Target, a polymerase beta nucleotidyltransferase domain-containing protein from Bacteroides (possibly one domain of it): MNRVLWQQYGLSEINGKRIMDVFSRFSEVQEAVLFGSRAKGNYRQGSDIDIAVKGTVSKDVLSALLVAFDETVLPYFVDIVVYDHIKNIALKEHIDRVGICIYSAL

Starting nanobody: QVQLVETGGGLVQPGGSLRLSCTASGFTFSTGMMTWYRQAPGKQRELVAVISRKYGYENYTDSVRGRFTISRDNTKNMVYLQMNSLKPEDTAVYYCNVQKSRSWGQGTQVTVSS

The site combined a helical face of the target (Lys59 to Asp70), a loop running to Phe77, an acidic cluster (Asp48, Asp50, Asp79) and a hydrophobic patch (Phe35, Val81, Leu91). The nanobody began with CDR2 across the cluster, patch and helix, CDR1 near Phe77 and the helix, and CDR3 against the helix end and loop. Numbering is sequential along each chain rather than by an antibody scheme, and all mutations are in the binder. Nothing here was measured: every structure and outcome is a prediction.

Variant 1, Y55K, had much lower predicted affinity than the starting design. In CDR2, Tyr55 had packed against target Phe35, Asp79, Val81 and Leu91 while hydrogen bonding to Asp50. With lysine, no reliable pose emerged. A positive charge might seem suited to the nearby aspartates, but a flexible, charged chain probably could not replace a ring on the hydrophobic patch.

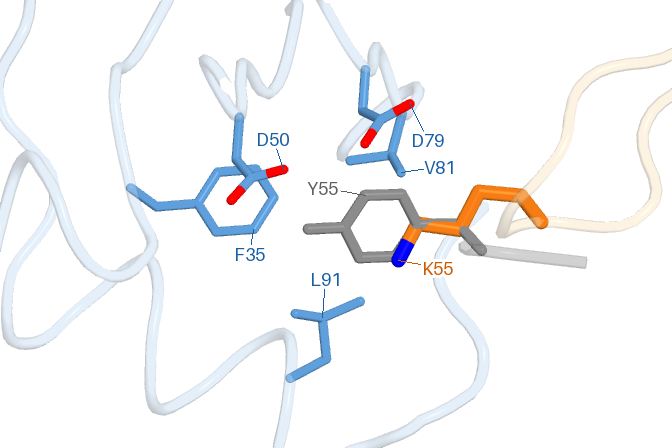
Y55K beside target Phe35, Asp50, Asp79, Val81 and Leu91, with the old side chain gray, the new one orange and target residues blue. Dashes in these pictures mark polar contacts in a single prediction; the text counts only contacts that most of the models share.

Variant 2, F29S+T31G, was expected to help and became the current lead. In CDR1, Phe29 had made no lasting contact, whereas Ser29 packed against target Phe77; Gly31 largely gave up the packing Thr31 had there. The pose shifted, bringing binder Phe27 onto Phe77 and the Gly32 backbone into a hydrogen bond with target Asp79, although Lys54 lost its salt bridge to that aspartate. Smaller residues may have let the loop settle closer, but the two contributions were not separated.

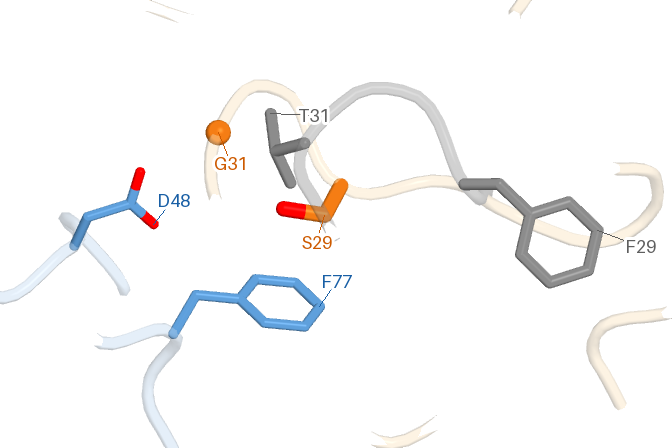
F29S+T31G near target Asp48 and Phe77.

Variant 3, V50T+N59Y, left predicted affinity about level and was not kept. Binder Thr50, like the valine, only grazed target Leu62 and Leu66. Binder Tyr59 exchanged the asparagine's hydrogen bond to target His85 for one to the Lys59 backbone, and packed on Lys59, Leu62 and His85. The extra contact brought no evident gain.

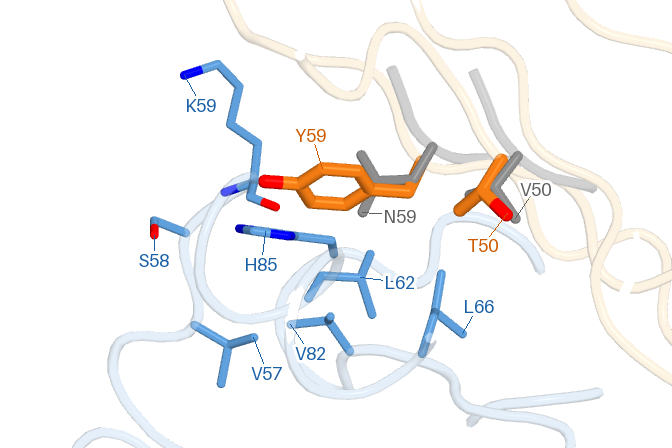
V50T+N59Y near target Lys59, Leu62, Leu66 and His85.

Variant 4, Y57F, raised predicted affinity and took over as the current lead. In CDR2, Tyr57 had been lying against target Val81, Val82, His85 and Ile86, hydrogen bonded to the Val82 backbone. The pose moved again, and Phe57 packed on Lys59, Leu62 and Leu66 of the target helix. Binder Gly31 gained a backbone hydrogen bond to Asp48, Met33 reached Val67, and Lys54 recovered its salt bridge to Asp79. Removing the hydroxyl plausibly favored the helix's nonpolar surface over the earlier position.

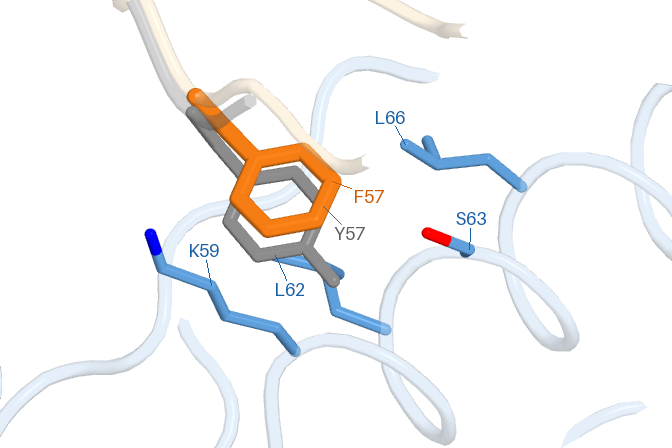
Y57F near target Lys59, Leu62, Ser63 and Leu66, with the old binder laid onto the new pose.

Variant 5, F57T, was expected to hurt. Threonine packed on target Val81 instead of the helix, while binder Met33 lost Val67 and binder Asn59 lost its hydrogen bond to Asp60. In this background, the ring seemed to help hold CDR2 against the helix.

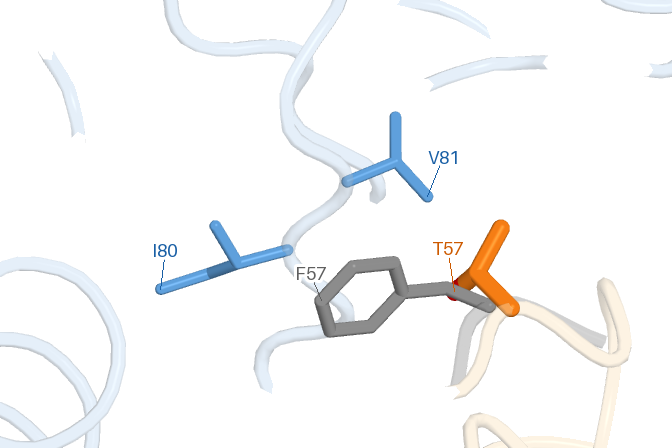
F57T near target Ile80 and Val81, with the old binder laid onto the new pose.

In variant 6, F57I, predicted affinity fell sharply. Isoleucine left the helix for target Val81 and Leu91, and the pose shifted. Binder Lys54 and Tyr55 lost their interactions with target Asp79, so the new hydrophobic packing apparently came at the expense of neighboring contacts.

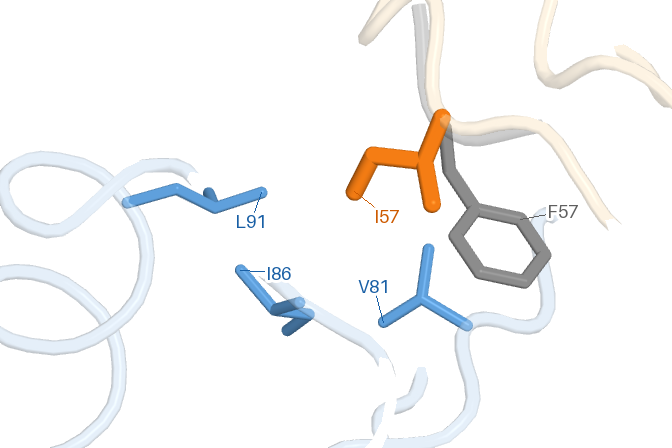
F57I near target Val81, Ile86 and Leu91, with the old binder laid onto the new pose.

Variant 7, F57L, also gave far lower predicted affinity. Leucine went to target Val81, the salt bridge from binder Lys54 to Asp79 disappeared, and binder Arg65 came near the like-charged target Lys59. Hydrophobicity alone evidently did not reproduce the phenylalanine, though the contacts did not explain why both aliphatic residues fared worse than threonine.

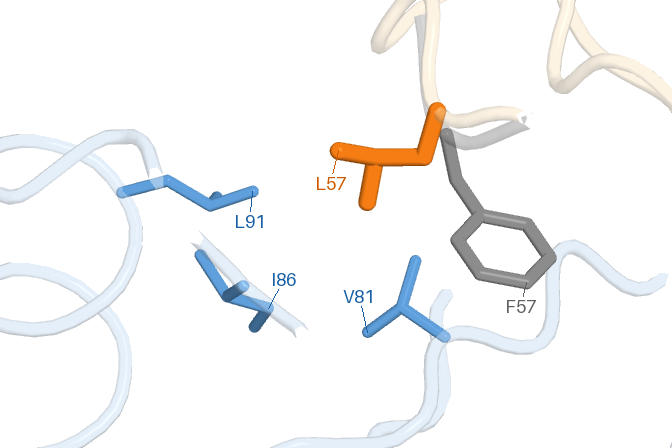
F57L near target Val81, Ile86 and Leu91, with the old binder laid onto the new pose.

Variant 8, G32N+N59I, was expected to hurt badly, and no dependable pose was found. Binder Gly32 had made a backbone hydrogen bond to target Asp79, and binder Asn59 had hydrogen bonded to Asp60, Ser63 and the Lys59 backbone. Isoleucine has no polar side chain for such bonds, which offered one explanation, but the change at 32 could also have contributed.

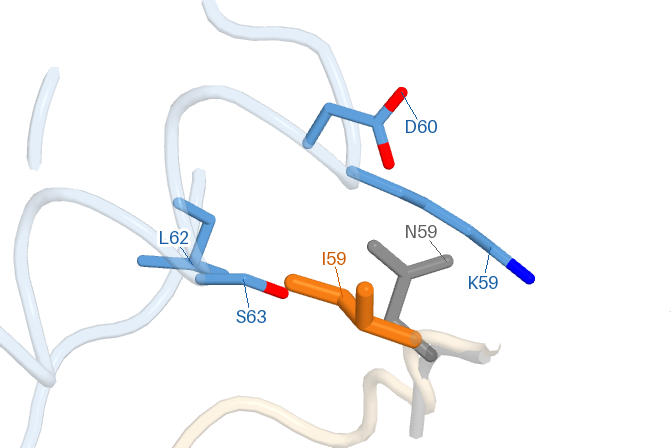
N59I near target Lys59, Asp60, Leu62 and Ser63, with the variant laid onto the earlier design's pose.

Variant 9, K54R+Y55W, lowered predicted affinity despite being chemically conservative. Binder Arg54 kept the salt bridges to target Asp48, Asp50 and Asp79. Trp55 still covered the hydrophobic patch but lacked the tyrosine's hydrogen bond to Asp50. That bond may have mattered, as may the added bulk of either residue.

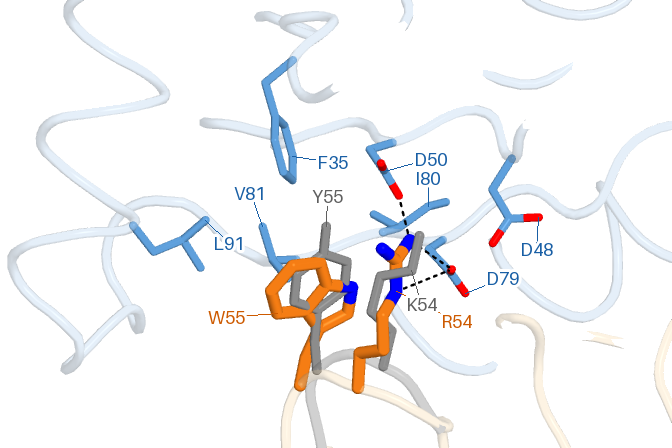
K54R+Y55W among target Phe35, Asp48, Asp50, Asp79, Val81 and Leu91.

Predicted affinity was lower for variant 10, G31N+Y55A. Neither new residue held a stable contact, so Gly31's backbone bond to target Asp48 and all of Tyr55's interactions were gone. Binder Ser29 and Gly32 also lost their hydrogen bonds to Asp48 and Asp79. Alanine was presumably too short to reach the patch, and asparagine may have disturbed CDR1.

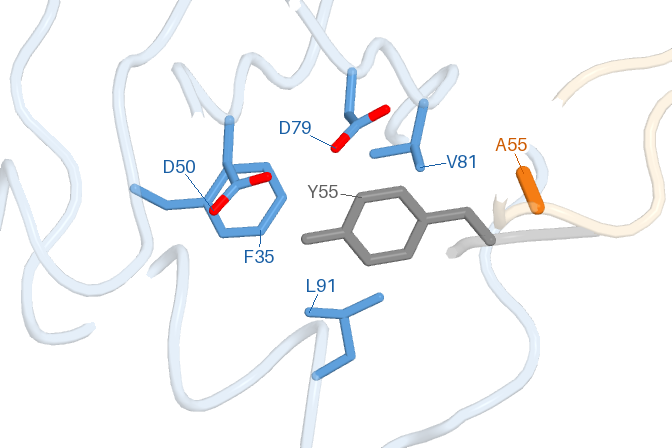
Y55A near target Phe35, Asp50, Asp79, Val81 and Leu91.

Variant 11, G32R+K100E, was expected to hurt. In CDR3, Lys100 had hydrogen bonded to the backbone of target Phe69, Asp70, Thr72 and Leu74, whereas Glu100 merely brushed Asp70 and Phe77. Backbone carbonyls at a helix end suit an ammonium group, and a carboxylate cannot donate to them. Binder Arg32 packed on Phe77 in place of the glycine's bond to Asp79, so either mutation could have been costly.

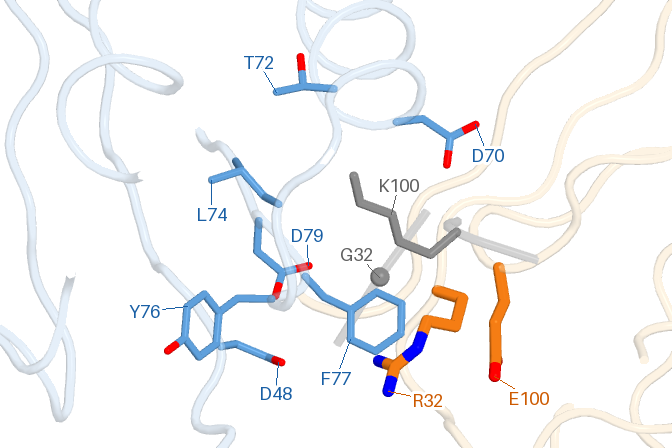
G32R+K100E near target Asp70, Thr72, Leu74, Phe77 and Asp79.

Variant 12, S29N+V50Y, brought a large drop in predicted affinity. Binder Asn29 preserved the serine's hydrogen bond to target Asp48 and its packing on Phe77. Binder Tyr50 reached Leu62 and Leu66, where valine had hardly met the target, but Met33 lost Val67, Lys54 lost Asp79 and Tyr55 lost Val81. Crowding by the new ring, on surface already used by binder Phe57, was a plausible cause, though it was not tested alone.

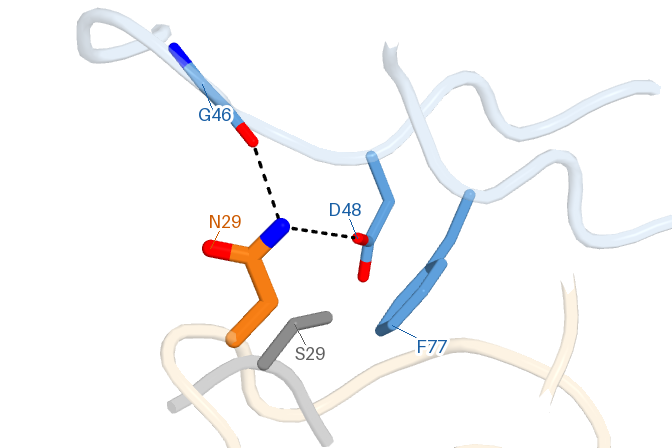
S29N near target Gly46, Asp48 and Phe77.

Variant 13, G31E+Y55S, reduced predicted affinity. Binder Glu31 put a negative charge beside target Asp48, where glycine had offered a backbone hydrogen bond. Ser55 kept a hydroxyl but only skimmed Asp79, Ile80 and Val81. Repulsion and lost packing probably both played a part.

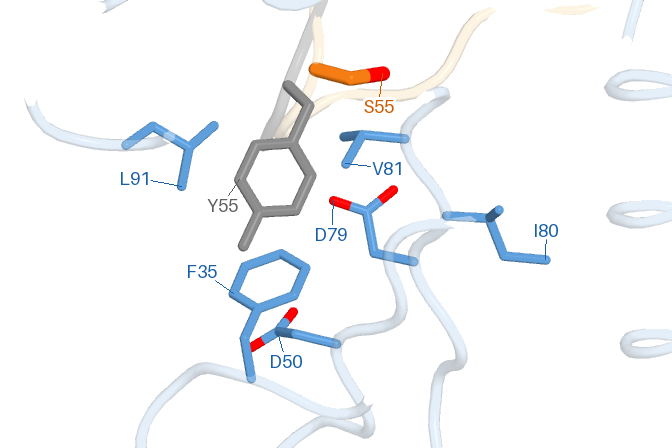
Y55S near target Phe35, Asp50, Asp79, Ile80, Val81 and Leu91.

Variant 14, S52Q+G56D, gave higher predicted affinity and became the current lead. In CDR2, Ser52 had no lasting contact, but the longer Gln52 packed on target Leu66 and hydrogen bonded to the Ile80 backbone, linking helix and strand. Position 56 made no stable contact before or after. Binder Phe57 added packing on Ser63, and Glu58 a backbone bond to target Lys59. Glutamine offered the more visible explanation, although Asp56 could have influenced the loop's shape.

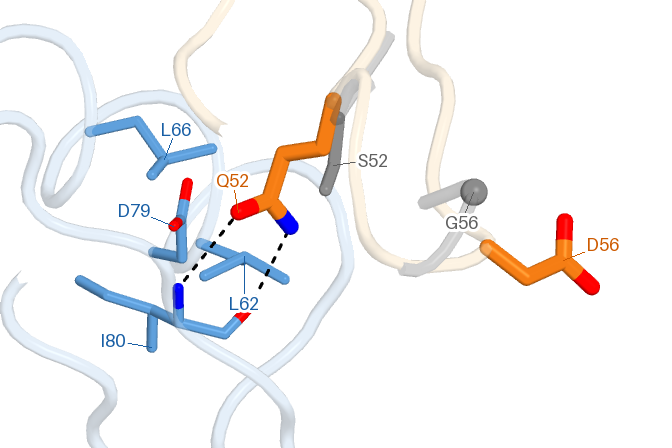
S52Q+G56D near target Leu62, Leu66, Asp79 and Ile80.

Variant 15, Q52Y+Y55P, was expected to hurt severely. Binder Tyr52 kept target Leu66 and traded the Ile80 bond for bonds to Asp79 and the Val78 backbone. Pro55 retained only Val81, and CDR1 lost its hydrogen bonds to Asp48 and Asp79. The new contacts at 52 apparently could not offset these losses, and proline may also have constrained the turn.

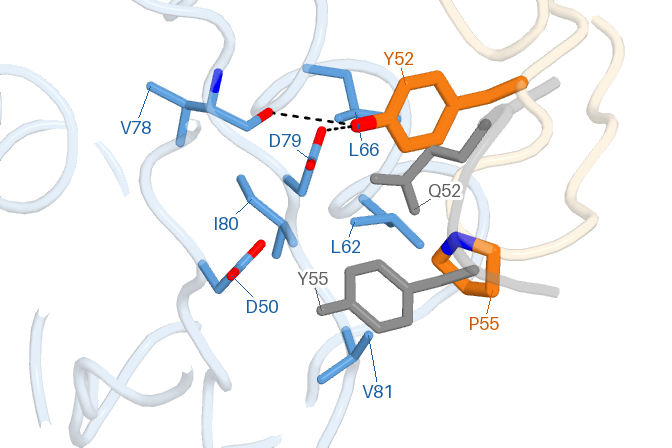
Q52Y+Y55P near target Asp50, Leu66, Val78, Asp79, Ile80 and Val81.

Variant 16 repeated F57T on the current lead, with predicted affinity essentially unchanged, and Phe57 was retained. Of the ring's contacts with target Lys59, Leu62, Ser63 and Leu66, threonine kept only Leu62. Unlike in variant 5, however, it stayed on the helix. Binder Gln52 and Asp56 may have steadied CDR2 enough to make the ring less important.

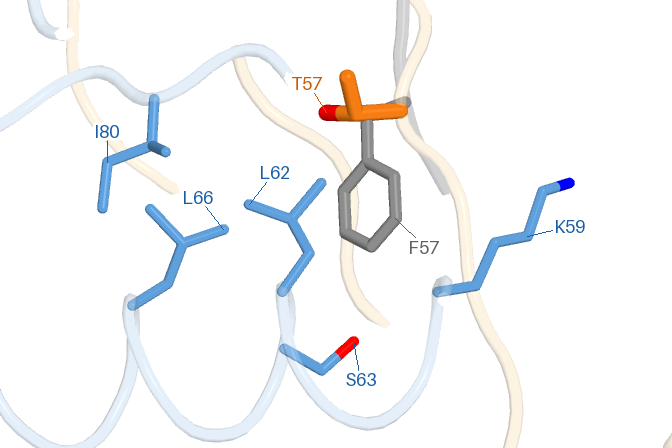
F57T near target Lys59, Leu62, Ser63, Leu66 and Ile80.

With variant 17, Y55D+V98H, predicted affinity went down. Binder Asp55 packed only on target Val81, giving up the rest of the patch and the Asp50 hydrogen bond; a carboxylate was probably a poor match for such hydrophobic and acidic surroundings. In CDR3, His98 packed on Phe77, which valine had only grazed, but any benefit was hidden in the combined result.

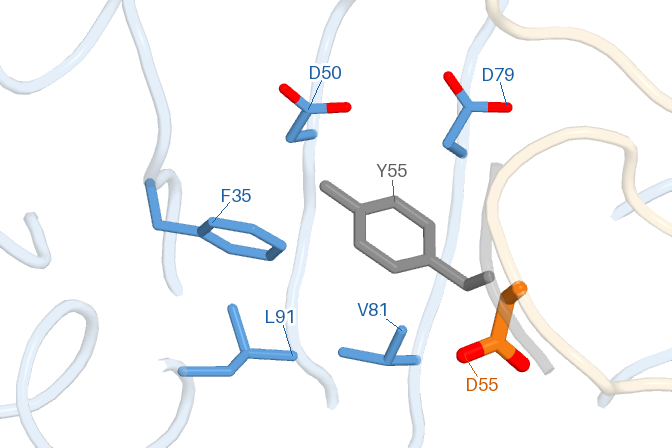
Y55D near target Phe35, Asp50, Asp79, Val81 and Leu91.

Variant 18, S29F+G31T, restored the original CDR1 and was expected to hurt. Binder Phe29 made no lasting contact and Thr31 scarcely reached target Phe77. The hydrogen bonds from positions 29 and 31 to Asp48, and from Gly32 to Asp79, all disappeared. This supported the reading of variant 2, that the smaller pair let CDR1 approach closely.

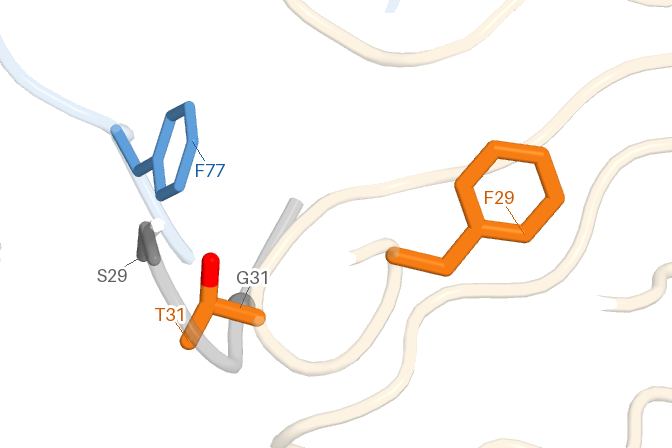
S29F+G31T near target Phe77, with the old binder laid onto the new pose.

Variant 19, G32D, made little difference to predicted affinity and was not carried forward. Binder Asp32 sat near the like-charged target Asp79 instead of hydrogen bonding to it, and Ser29 and Gly31 lost their bonds to Asp48. Binder Tyr55 gained packing on Ile80 but lost it on Asp50. The contacts did not explain this tolerance, which suggested that the CDR1 hydrogen bonds were not indispensable.

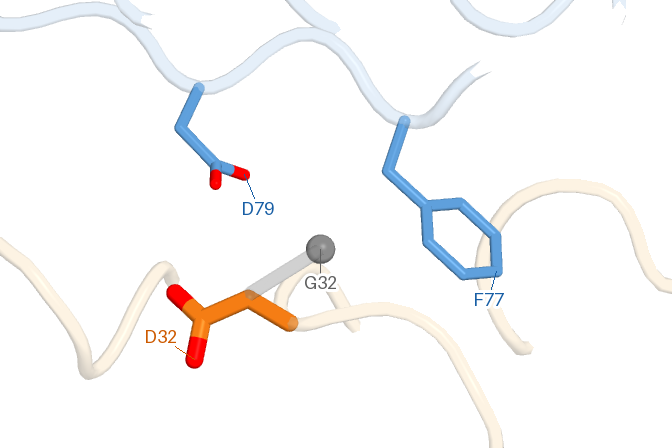
G32D near target Phe77 and Asp79.

The best design overall was variant 14, carrying F29S+T31G+S52Q+G56D+Y57F. Its predicted affinity was far higher than that of the start, and its interface was modelled with confidence.

Final sequence: QVQLVETGGGLVQPGGSLRLSCTASGFTSSGGMMTWYRQAPGKQRELVAVIQRKYDFENYTDSVRGRFTISRDNTKNMVYLQMNSLKPEDTAVYYCNVQKSRSWGQGTQVTVSS

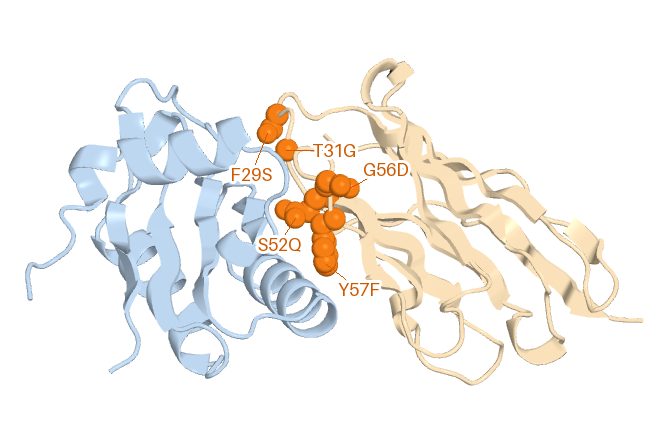
The final complex, with the target pale blue, the binder pale orange and side chains that differ from the start as orange spheres.

The predictions favored a binder with tyrosine at 55, covering target Phe35, Val81 and Leu91 while hydrogen bonding to Asp50. Every variant that replaced it lost predicted affinity, although only lysine was tested alone. The modelled interface also relied on Lys54 beside target Asp48 and Asp50, and on Lys100 donating to the backbone around the helix end.

Along the target helix, the predictions favored phenylalanine at binder position 57, with threonine tolerated once Gln52 and Asp56 were present. Gln52 reached both Leu66 and the Ile80 backbone, and binder Asn59 supplied polar bonds to Asp60 and Ser63. In CDR1, the small Ser29 and Gly31 were preferred as a pair beside target Asp48 and Phe77, while position 32 accepted aspartate.

The choices to avoid were leucine or isoleucine at 57 and loss of the tyrosine at 55. On the weaker evidence of paired mutations, the predictions also disfavored a bulky ring at 50, isoleucine at 59 and acidic residues at 31 or 100. Added contacts were not expected to help when established ones were lost along with them.